# Designing a helical minibinder for Rap1 GTPase-GDP dissociation stimulator 1

A cysteine sits at the end of a helix in the target, offering a small nonpolar surface just before a loop rich in charged residues. It marks one end of the binding site considered here on Rap1 GTPase-GDP dissociation stimulator 1, from the fish group Percomorphaceae.

The target sequence, which may be a single domain of the protein: MENLREALEKLKLASTDSTTDSMETSLDCLLTALAQNNTEASRKMQGMGVLPLLPTLLSPQSSCTPKVANIIAEMAKNEFMRNPCVEAGLIPPLVQLLNSSDQEVLLQTGRALGNICYDSRK

The starting design, a minibinder of 79 residues: SEEIKEEHKELLEEIEEAFEKLKESTKEDTEEQLKIKIKAYELVIESLKKGKASELLNIIKKILIERLKELIEEMKKRL

Folding the sequences together gives this model.
Amino acid sequence: MENLREALEKLKLASTDSTTDSMETSLDCLLTALAQNNTEASRKMQGMGVLPLLPTLLSPQSSCTPKVANIIAEMAKNEFMRNPCVEAGLIPPLVQLLNSSDQEVLLQTGRALGNICYDSRK
Amino acid sequence: SEEIKEEHKELLEEIEEAFEKLKESTKEDTEEQLKIKIKAYELVIESLKKGKASELLNIIKKILIERLKELIEEMKKRL
């Protein structure tokens, strides 16, 4: 979880036009945290203000976009994250990414949309 | 349901606008790109059909499914 806090801080810096390498490293750290413990990482990312940053990172011109969509898809596996993802404004930019010619972007975007709109009724 | 649509009117309008832009963009796709997108959109629709949604999510889900189906049909006409 300390690595997740550092990744958030670096991601905030990257949103001010940092290098792509810095952003990719931070996104990889987030994906790793989600793979280790999805529920705990999702709660931490929500509490540290990650969701409001994600719409700006879903640019069609960014090479990081598949990773951002993947992160959203992984967070949205948790029921408690689905409404917050909607409230953060993630659906419109995800719909725009369906225009991508990159099959990885299409895959992860579709996963994200499907998971956000899924209701497991726990 | 009408209260939820009014409460989230801006979000729903943004989703519809995103689909209008998407529809215009696909008019420039090659046949190869159309085939890839049709398969991808069909998978998204199947994922969206799983489970039941809360009131807001159900409204959003229906819009996504309806617009994707319409877009798939338009794209298939071009193949």
């Amino acid at each position: 979880m300390e690595n997740l806090r550092e990744a958030l801080e670096k991601l905030k810096l990257a949103s001010t036009d940092s290098t792509t390498d810095s952003m990719e490293t931070s996104l990889d750290c987030l994906l790793t945290a989600l793979a280790q413990n999805n529920t705990e990482a999702s709660r931490k990312m929500q509490g540290m203000g990650v969701l409001p940053l994600l719409p700006t990172l879903l640019s069609p011109q960014s090479s990081c976009t598949p990773k951002v969509a993947n992160i959203i898809a992984e967070m949205a596996k948790n029921e408690f994250m689905r409404n917050p993802c909607v409230e953060a404004g993630l659906i419109p930019p995800l719909v725009q990414l369906l225009n991508s010619s990159d099959q990885e972007v299409l895959l992860q975007t579709g996963r994200a949309l499907g998971n956000i709109c899924y209701d497991s009724r726990k | 349901s009408e209260e939820i649509k009014e409460e989230h009117k801006e979000l729903l309008e943004e989703i519809e606008e995103a689909f209008e832009k998407l529809k215009e963009s696909t008019k420039e796709d090659t046949e190869e790109q159309l085939k890839i997108k049709i398969k991808a959109y069909e998978l998204v629709i199947e994922s969206l059909k799983k489970g039941k949604a809360s009131e807001l999510l159900n409204i959003i889900k229906k819009i996504l499914i309806e617009r994707l189906k319409e877009l798939i049909e338009e794209m298939k006409k071009r193949l």

Helix 1 of the binder lies along the target from Ile91 to Asn99. Helix 2 crosses the target's Leu98, Leu106 and Gly110 to reach the cysteine, Cys117. The following binder loop meets the target's Tyr118 and Asp119, and helix 3 rests against its Ile91.

Each trial makes one mutation in the template, meaning the best design so far. All structures and all shifts in binding described here come from computation, and none has been checked by experiment.

## Trial 1: A53R

A53R, in the binder loop between helices 2 and 3, comes out far behind the starting design in the prediction. Ala53 only grazes the target's Cys117 and Asp119, whereas Arg53 lies against Asp119. An arginine beside an aspartate looks attractive, but no salt bridge appears in the model. The loop may have too little room for so long a side chain. The starting design remains the template.

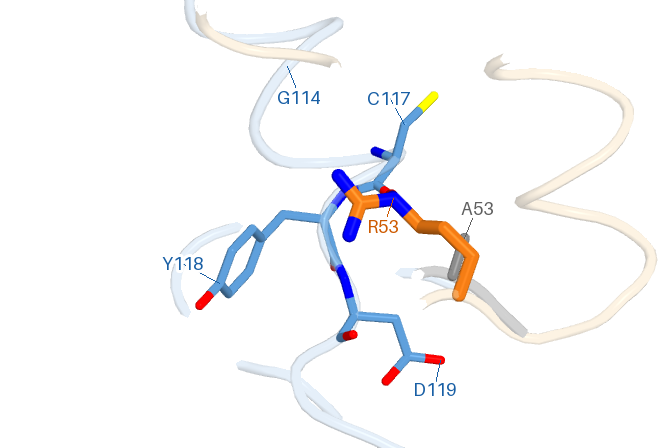
A53R, with the old side chain in gray, the new one in orange, and target residues Gly114, Cys117, Tyr118 and Asp119 in blue. The close-ups each come from a single predicted structure, whose polar contacts are dashed; the discussion ignores those that don't recur across predictions.

## Trial 2: V44Y

On helix 2, V44Y is predicted to impair binding. Val44 covers the target's Gly110, where the absence of a side chain lets helices approach closely. Tyr44 keeps that contact, reaches Leu98 and forms a hydrogen bond to the backbone of Leu106, but the binder's Ala40 loses touch with Leu106. The ring probably props the helices apart, costing more than its new contacts return. Valine stays.

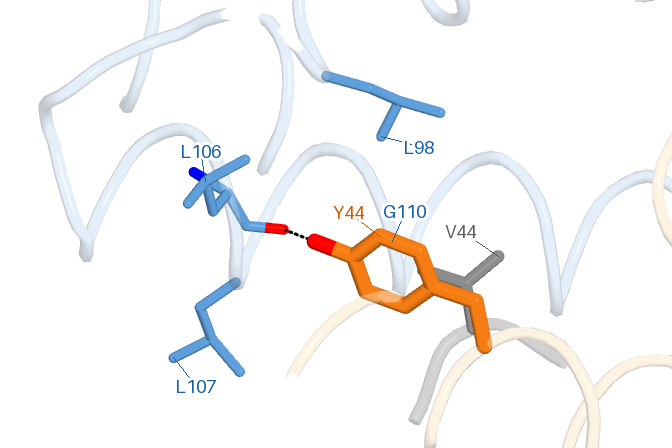
V44Y with the target's Leu98, Leu106, Leu107 and Gly110.

## Trial 3: L22I

The helix 1 mutation L22I ranks higher than the template. Leu22 rests on the target's Leu98 and Asn99, and Ile22 touches Val95 as well. Elsewhere, binder residues Leu57 and Lys61 come into contact with Cys117, while Ile15 and Ala18 leave the target's Pro92.

Isoleucine is the same size as leucine but branches at the beta carbon, nearer the backbone. That shape may seat the whole binder a little differently, which would account for changes as distant as helix 3. L22I is carried forward.

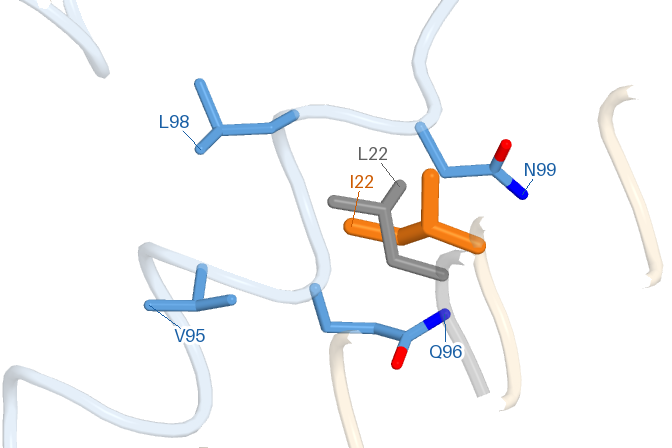
L22I beside target residues Val95, Gln96, Leu98 and Asn99.

## Trial 4: L57K

L57K, on helix 3, brings a predicted gain over the template carrying Ile22. Leu57 offers only nonpolar contact with the target's Cys117. Lys57 preserves it and adds hydrogen bonds to Asn83 and the backbone of Ile116, along with a salt bridge to Asp119.

Lysine seems to suit this mixed surface because its hydrocarbon stem can lie on the cysteine while its charged tip reaches the polar groups beyond. The binder's Lys50 loses contact with the target's Tyr118, apparently an affordable cost. The template now carries both L22I and L57K.

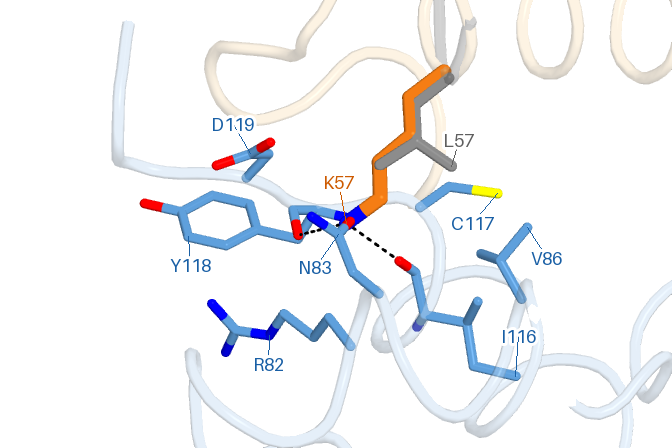
L57K among target residues including Asn83, Ile116, Cys117 and Asp119.

## Trial 5: I36V

With I36V on helix 2, predicted binding is essentially unchanged. Both side chains lean on the target's Gln103, so the extra carbon of isoleucine appears to add little. A tie does not replace the template, and Ile36 stays.

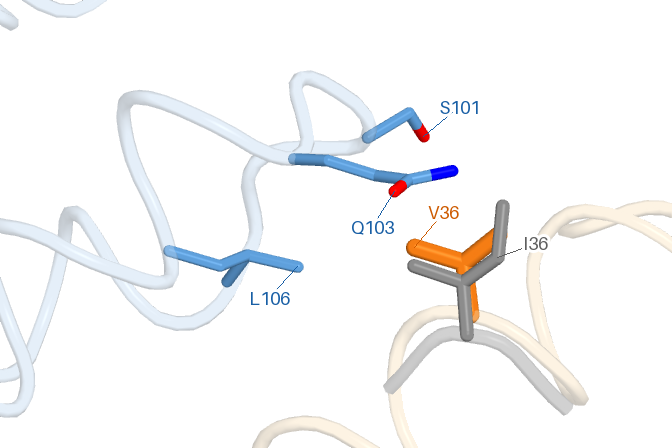
I36V near the target's Ser101, Gln103 and Leu106.

## Trial 6: K21E

K21E reverses a charge on helix 1 and scores about level with the template. Lys21 lies against the target's Gln96, whereas Glu21 accepts a hydrogen bond from it. The binder's Ala18 also reaches Gln96, and its Gln33 leaves the target's Ser101. A neutral glutamine can sit beside either charge, and a new hydrogen bond may simply replace one to water. The mutation is not kept.

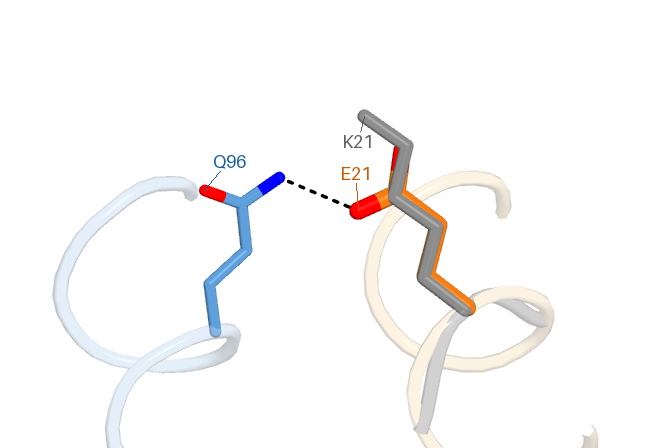
K21E and the target's Gln96.

## Trial 7: K52Y

The loop mutation K52Y makes no appreciable difference in the prediction. The backbone of Lys52 forms a hydrogen bond with the backbone of the target's Asp119, and the residue also touches Lys122. Tyr52 retains both interactions and adds contact with Arg121. The backbone pairing, available to either residue, is plausibly what matters here. Lys52 remains.

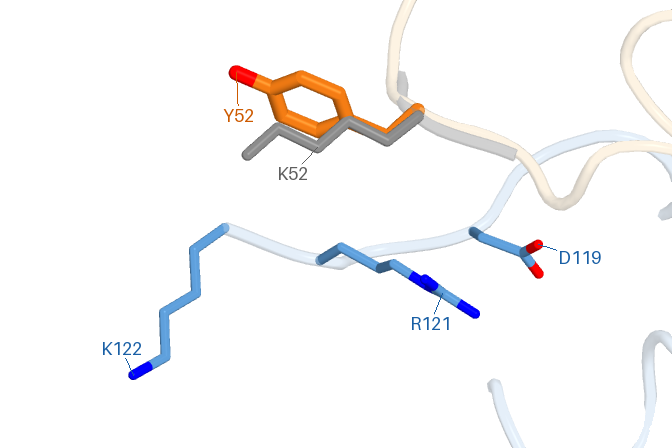
K52Y alongside target residues Asp119, Arg121 and Lys122.

## Trial 8: S54D

S54D, in the same loop, ranks roughly even with the template. Ser54 has only marginal contact with the target's Asp119 and Arg121, and Asp54 places a negative charge close to that of Asp119. Some repulsion would be expected, but water or nearby positive residues may soften it. The template keeps its serine.

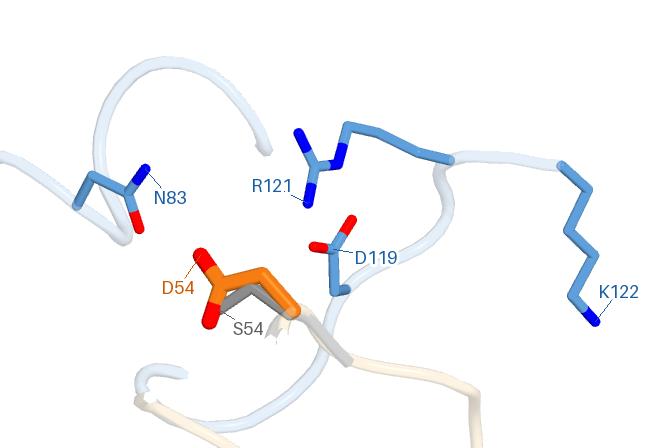
S54D with the target's Asn83, Asp119, Arg121 and Lys122.

## Trial 9: E14Q

Removing a charge from helix 1 with E14Q yields neither a predicted gain nor a loss. Glutamate and glutamine have similar shapes, and each rests on the target's Pro92, a contact unlikely to need a charge. The binder's Ala18 gains contact with the target's Gln96, to no evident benefit. Glu14 is retained.

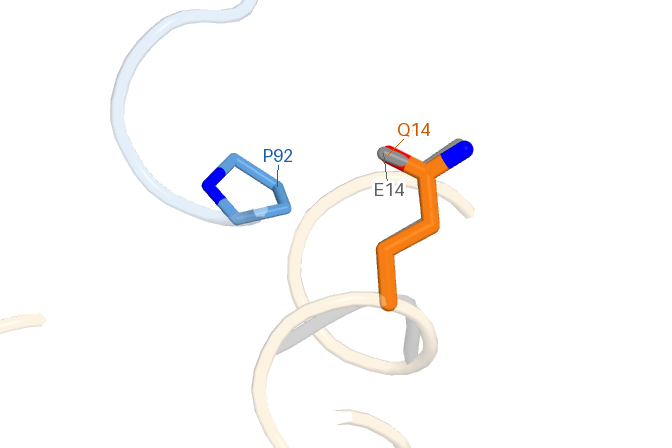
E14Q next to the target's Pro92.

## Trial 10: A53F

A53F puts an aromatic ring in the binder loop and scores far below the template. Where alanine brushes the target's Cys117 and Asp119, phenylalanine brushes Asp119 and Arg121, and the binder's Gln33 loses contact with Ser101. These small differences do not explain so large a drop. Since an uncharged ring fares as poorly as arginine, bulk is a likelier cause than charge. The mutation is dropped.

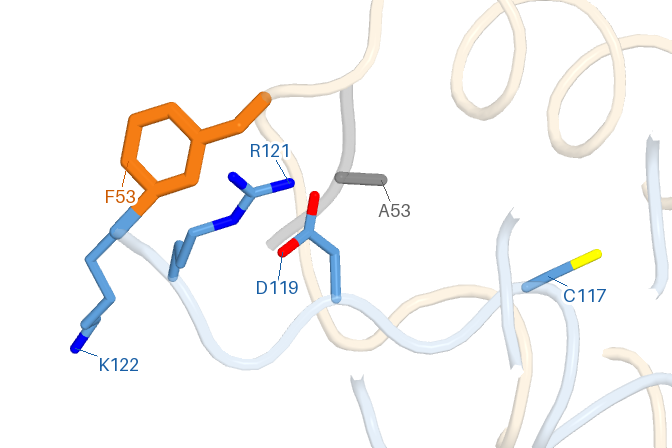
A53F near target residues Cys117, Asp119, Arg121 and Lys122.

## Trial 11: I22V

I22V shortens a helix 1 side chain and comes out about even in the prediction. Val22 still touches the target's Leu98 and Asn99 but exchanges Val95 for Gln96. Among other binder residues, Ala18 regains Pro92, Gln33 leaves Ser101, and Ser25 and Lys37 give up hydrogen bonds to the Asn99 side chain.

Valine shares isoleucine's beta branch. Their similar standing suggests that this shape matters more at position 22 than contact with Val95 itself. Ile22 stays in the template.

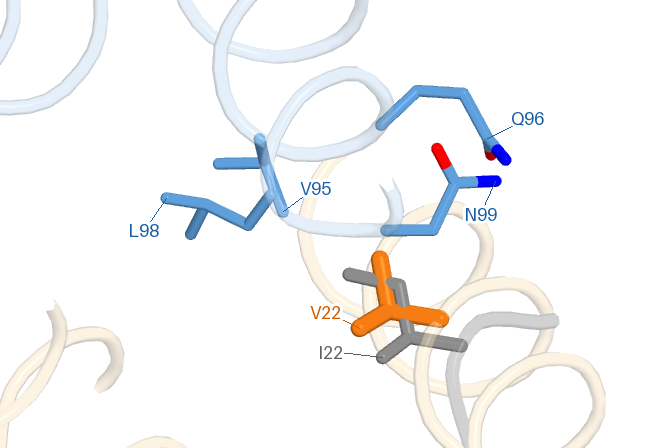
I22V with the target's Val95, Gln96, Leu98 and Asn99.

## Trial 12: K57P

On helix 3, K57P produces a large predicted loss. Lysine's hydrogen bonds to the target's Asn83 and Ile116 disappear, as does its salt bridge to Asp119, and Pro57 hardly reaches Cys117. The binder's Gln33 also parts from Ser101. Proline lacks a backbone amide hydrogen and may distort the helix, so lost contacts and altered structure could both contribute. Lys57 is kept.

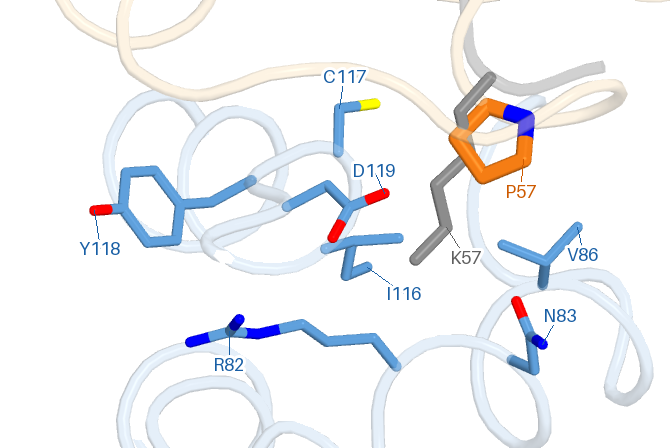
K57P among target residues including Asn83, Ile116, Cys117 and Asp119.

## Trial 13: I60R

I60R, one turn further along helix 3, ranks far lower than the template. Ile60 sits against the target's Ile91, whereas Arg60 meets Val86 instead. The binder's Lys57 loses its hydrogen bond to Asn83, its Ile22 trades Leu98 for Gln96, and its Gln33 leaves Ser101. A long, charged side chain probably fits this hydrophobic patch poorly and shifts the binder as a whole. The template keeps Ile60.

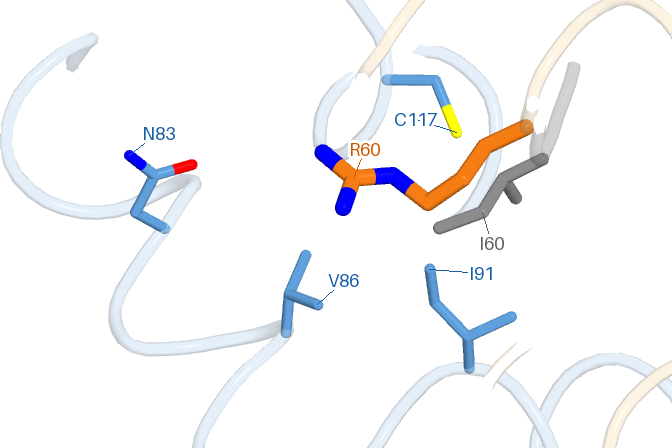
I60R beside the target's Asn83, Val86, Ile91 and Cys117.

## Trial 14: E14D

The helix 1 mutation E14D leaves predicted binding about where it is. Aspartate is one carbon shorter than glutamate yet still reaches the target's Pro92. Together with E14Q, this suggests that neither charge nor exact length is critical here. The template is unchanged.

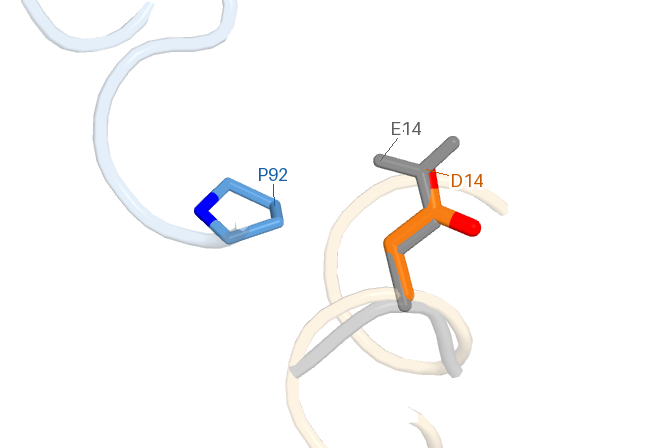
E14D and target residue Pro92.

## Trial 15: A53I

In the binder loop, A53I is predicted to impair binding severely. Ile53 makes fuller contact with the target's Asp119 than alanine does, though the faint touch on Cys117 is gone, and the binder's Lys50 regains Tyr118. The contacts alone would not suggest a loss. Charged, aromatic and aliphatic replacements all fall far behind alanine, which points to a need for a small residue, perhaps to preserve the loop's shape. Ala53 stays.

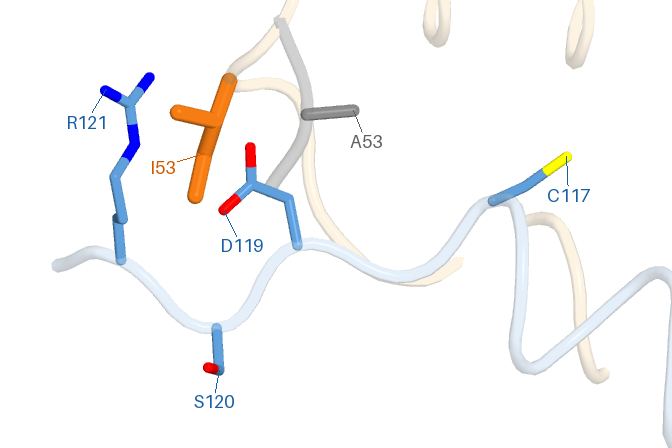
A53I with target residues Cys117, Asp119, Ser120 and Arg121.

## Trial 16: T26A

T26A, on helix 1, scores much the same as the template. Thr26 only skims the target's Asn99, and Ala26 has no consistent contact with the target. The position seems to lie at the edge of the interface, where little is at stake. The mutation is not carried forward.

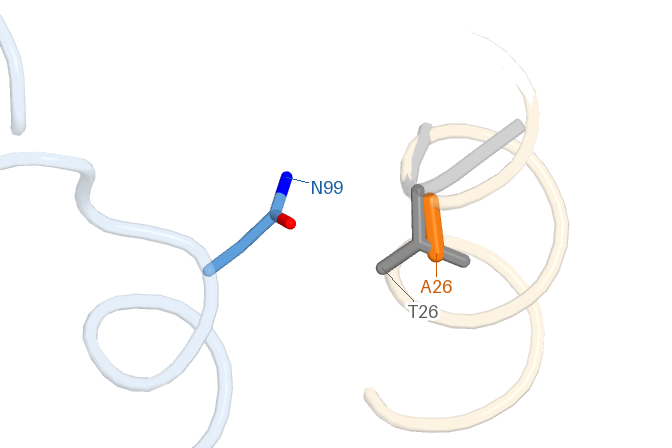
T26A near the target's Asn99.

## Trial 17: I36T

I36T introduces a hydroxyl group on helix 2, and the predicted result is a tie. Thr36 lies against the target's Gln103 just as isoleucine does. That polar neighbour appears to accept a beta-branched partner with or without a hydroxyl. Ile36 remains.

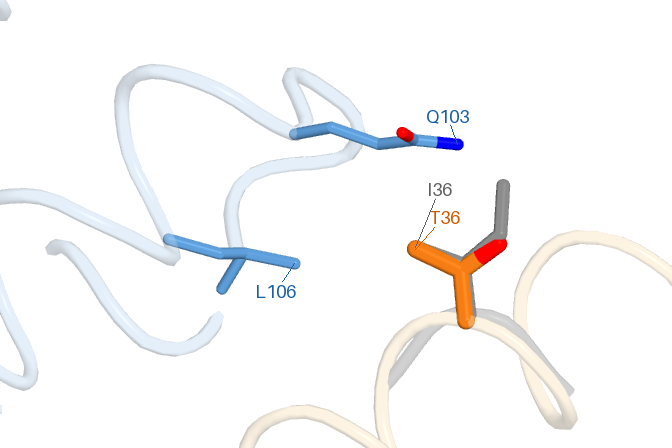
I36T beside target residues Gln103 and Leu106.

## The final design

The best design carries L22I and L57K. It comes out far ahead of the starting design in the prediction, and its interface is modelled with confidence.

Its sequence: SEEIKEEHKELLEEIEEAFEKIKESTKEDTEEQLKIKIKAYELVIESLKKGKASELKNIIKKILIERLKELIEEMKKRL

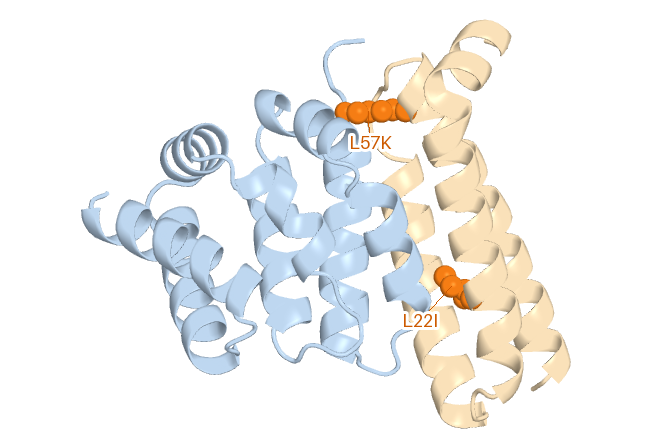
The final complex, with the target in pale blue, the binder in pale orange, and the side chains changed by L22I and L57K as orange spheres.

## What this target wants from a binder

The predictions favor a beta-branched hydrophobic residue, isoleucine or valine, at binder position 22, against the target's Leu98 and Asn99. At position 57 they favor lysine, which lies on the target's Cys117 and bonds with Asn83, Asp119 and the backbone of Ile116. They also favor keeping hydrophobic Ile60 against the target's Ile91, compact Val44 over its Gly110, and small Ala53 in the binder loop, next to the backbone pairing of position 52 with Asp119.

Binder positions 14, 21, 26, 36, 52 and 54 tolerate the replacements tried, without predicted benefit. Other interface residues, such as the binder's Phe19, Tyr41 and Leu48, are never varied, so their preferences remain open.

The changes to avoid, by these predictions, are bulk at position 53, a large ring at 44, proline at 57 and arginine at 60. Several of these make new contacts and still rank lower, so a side chain is best judged by how well it lets the rest of the binder fit.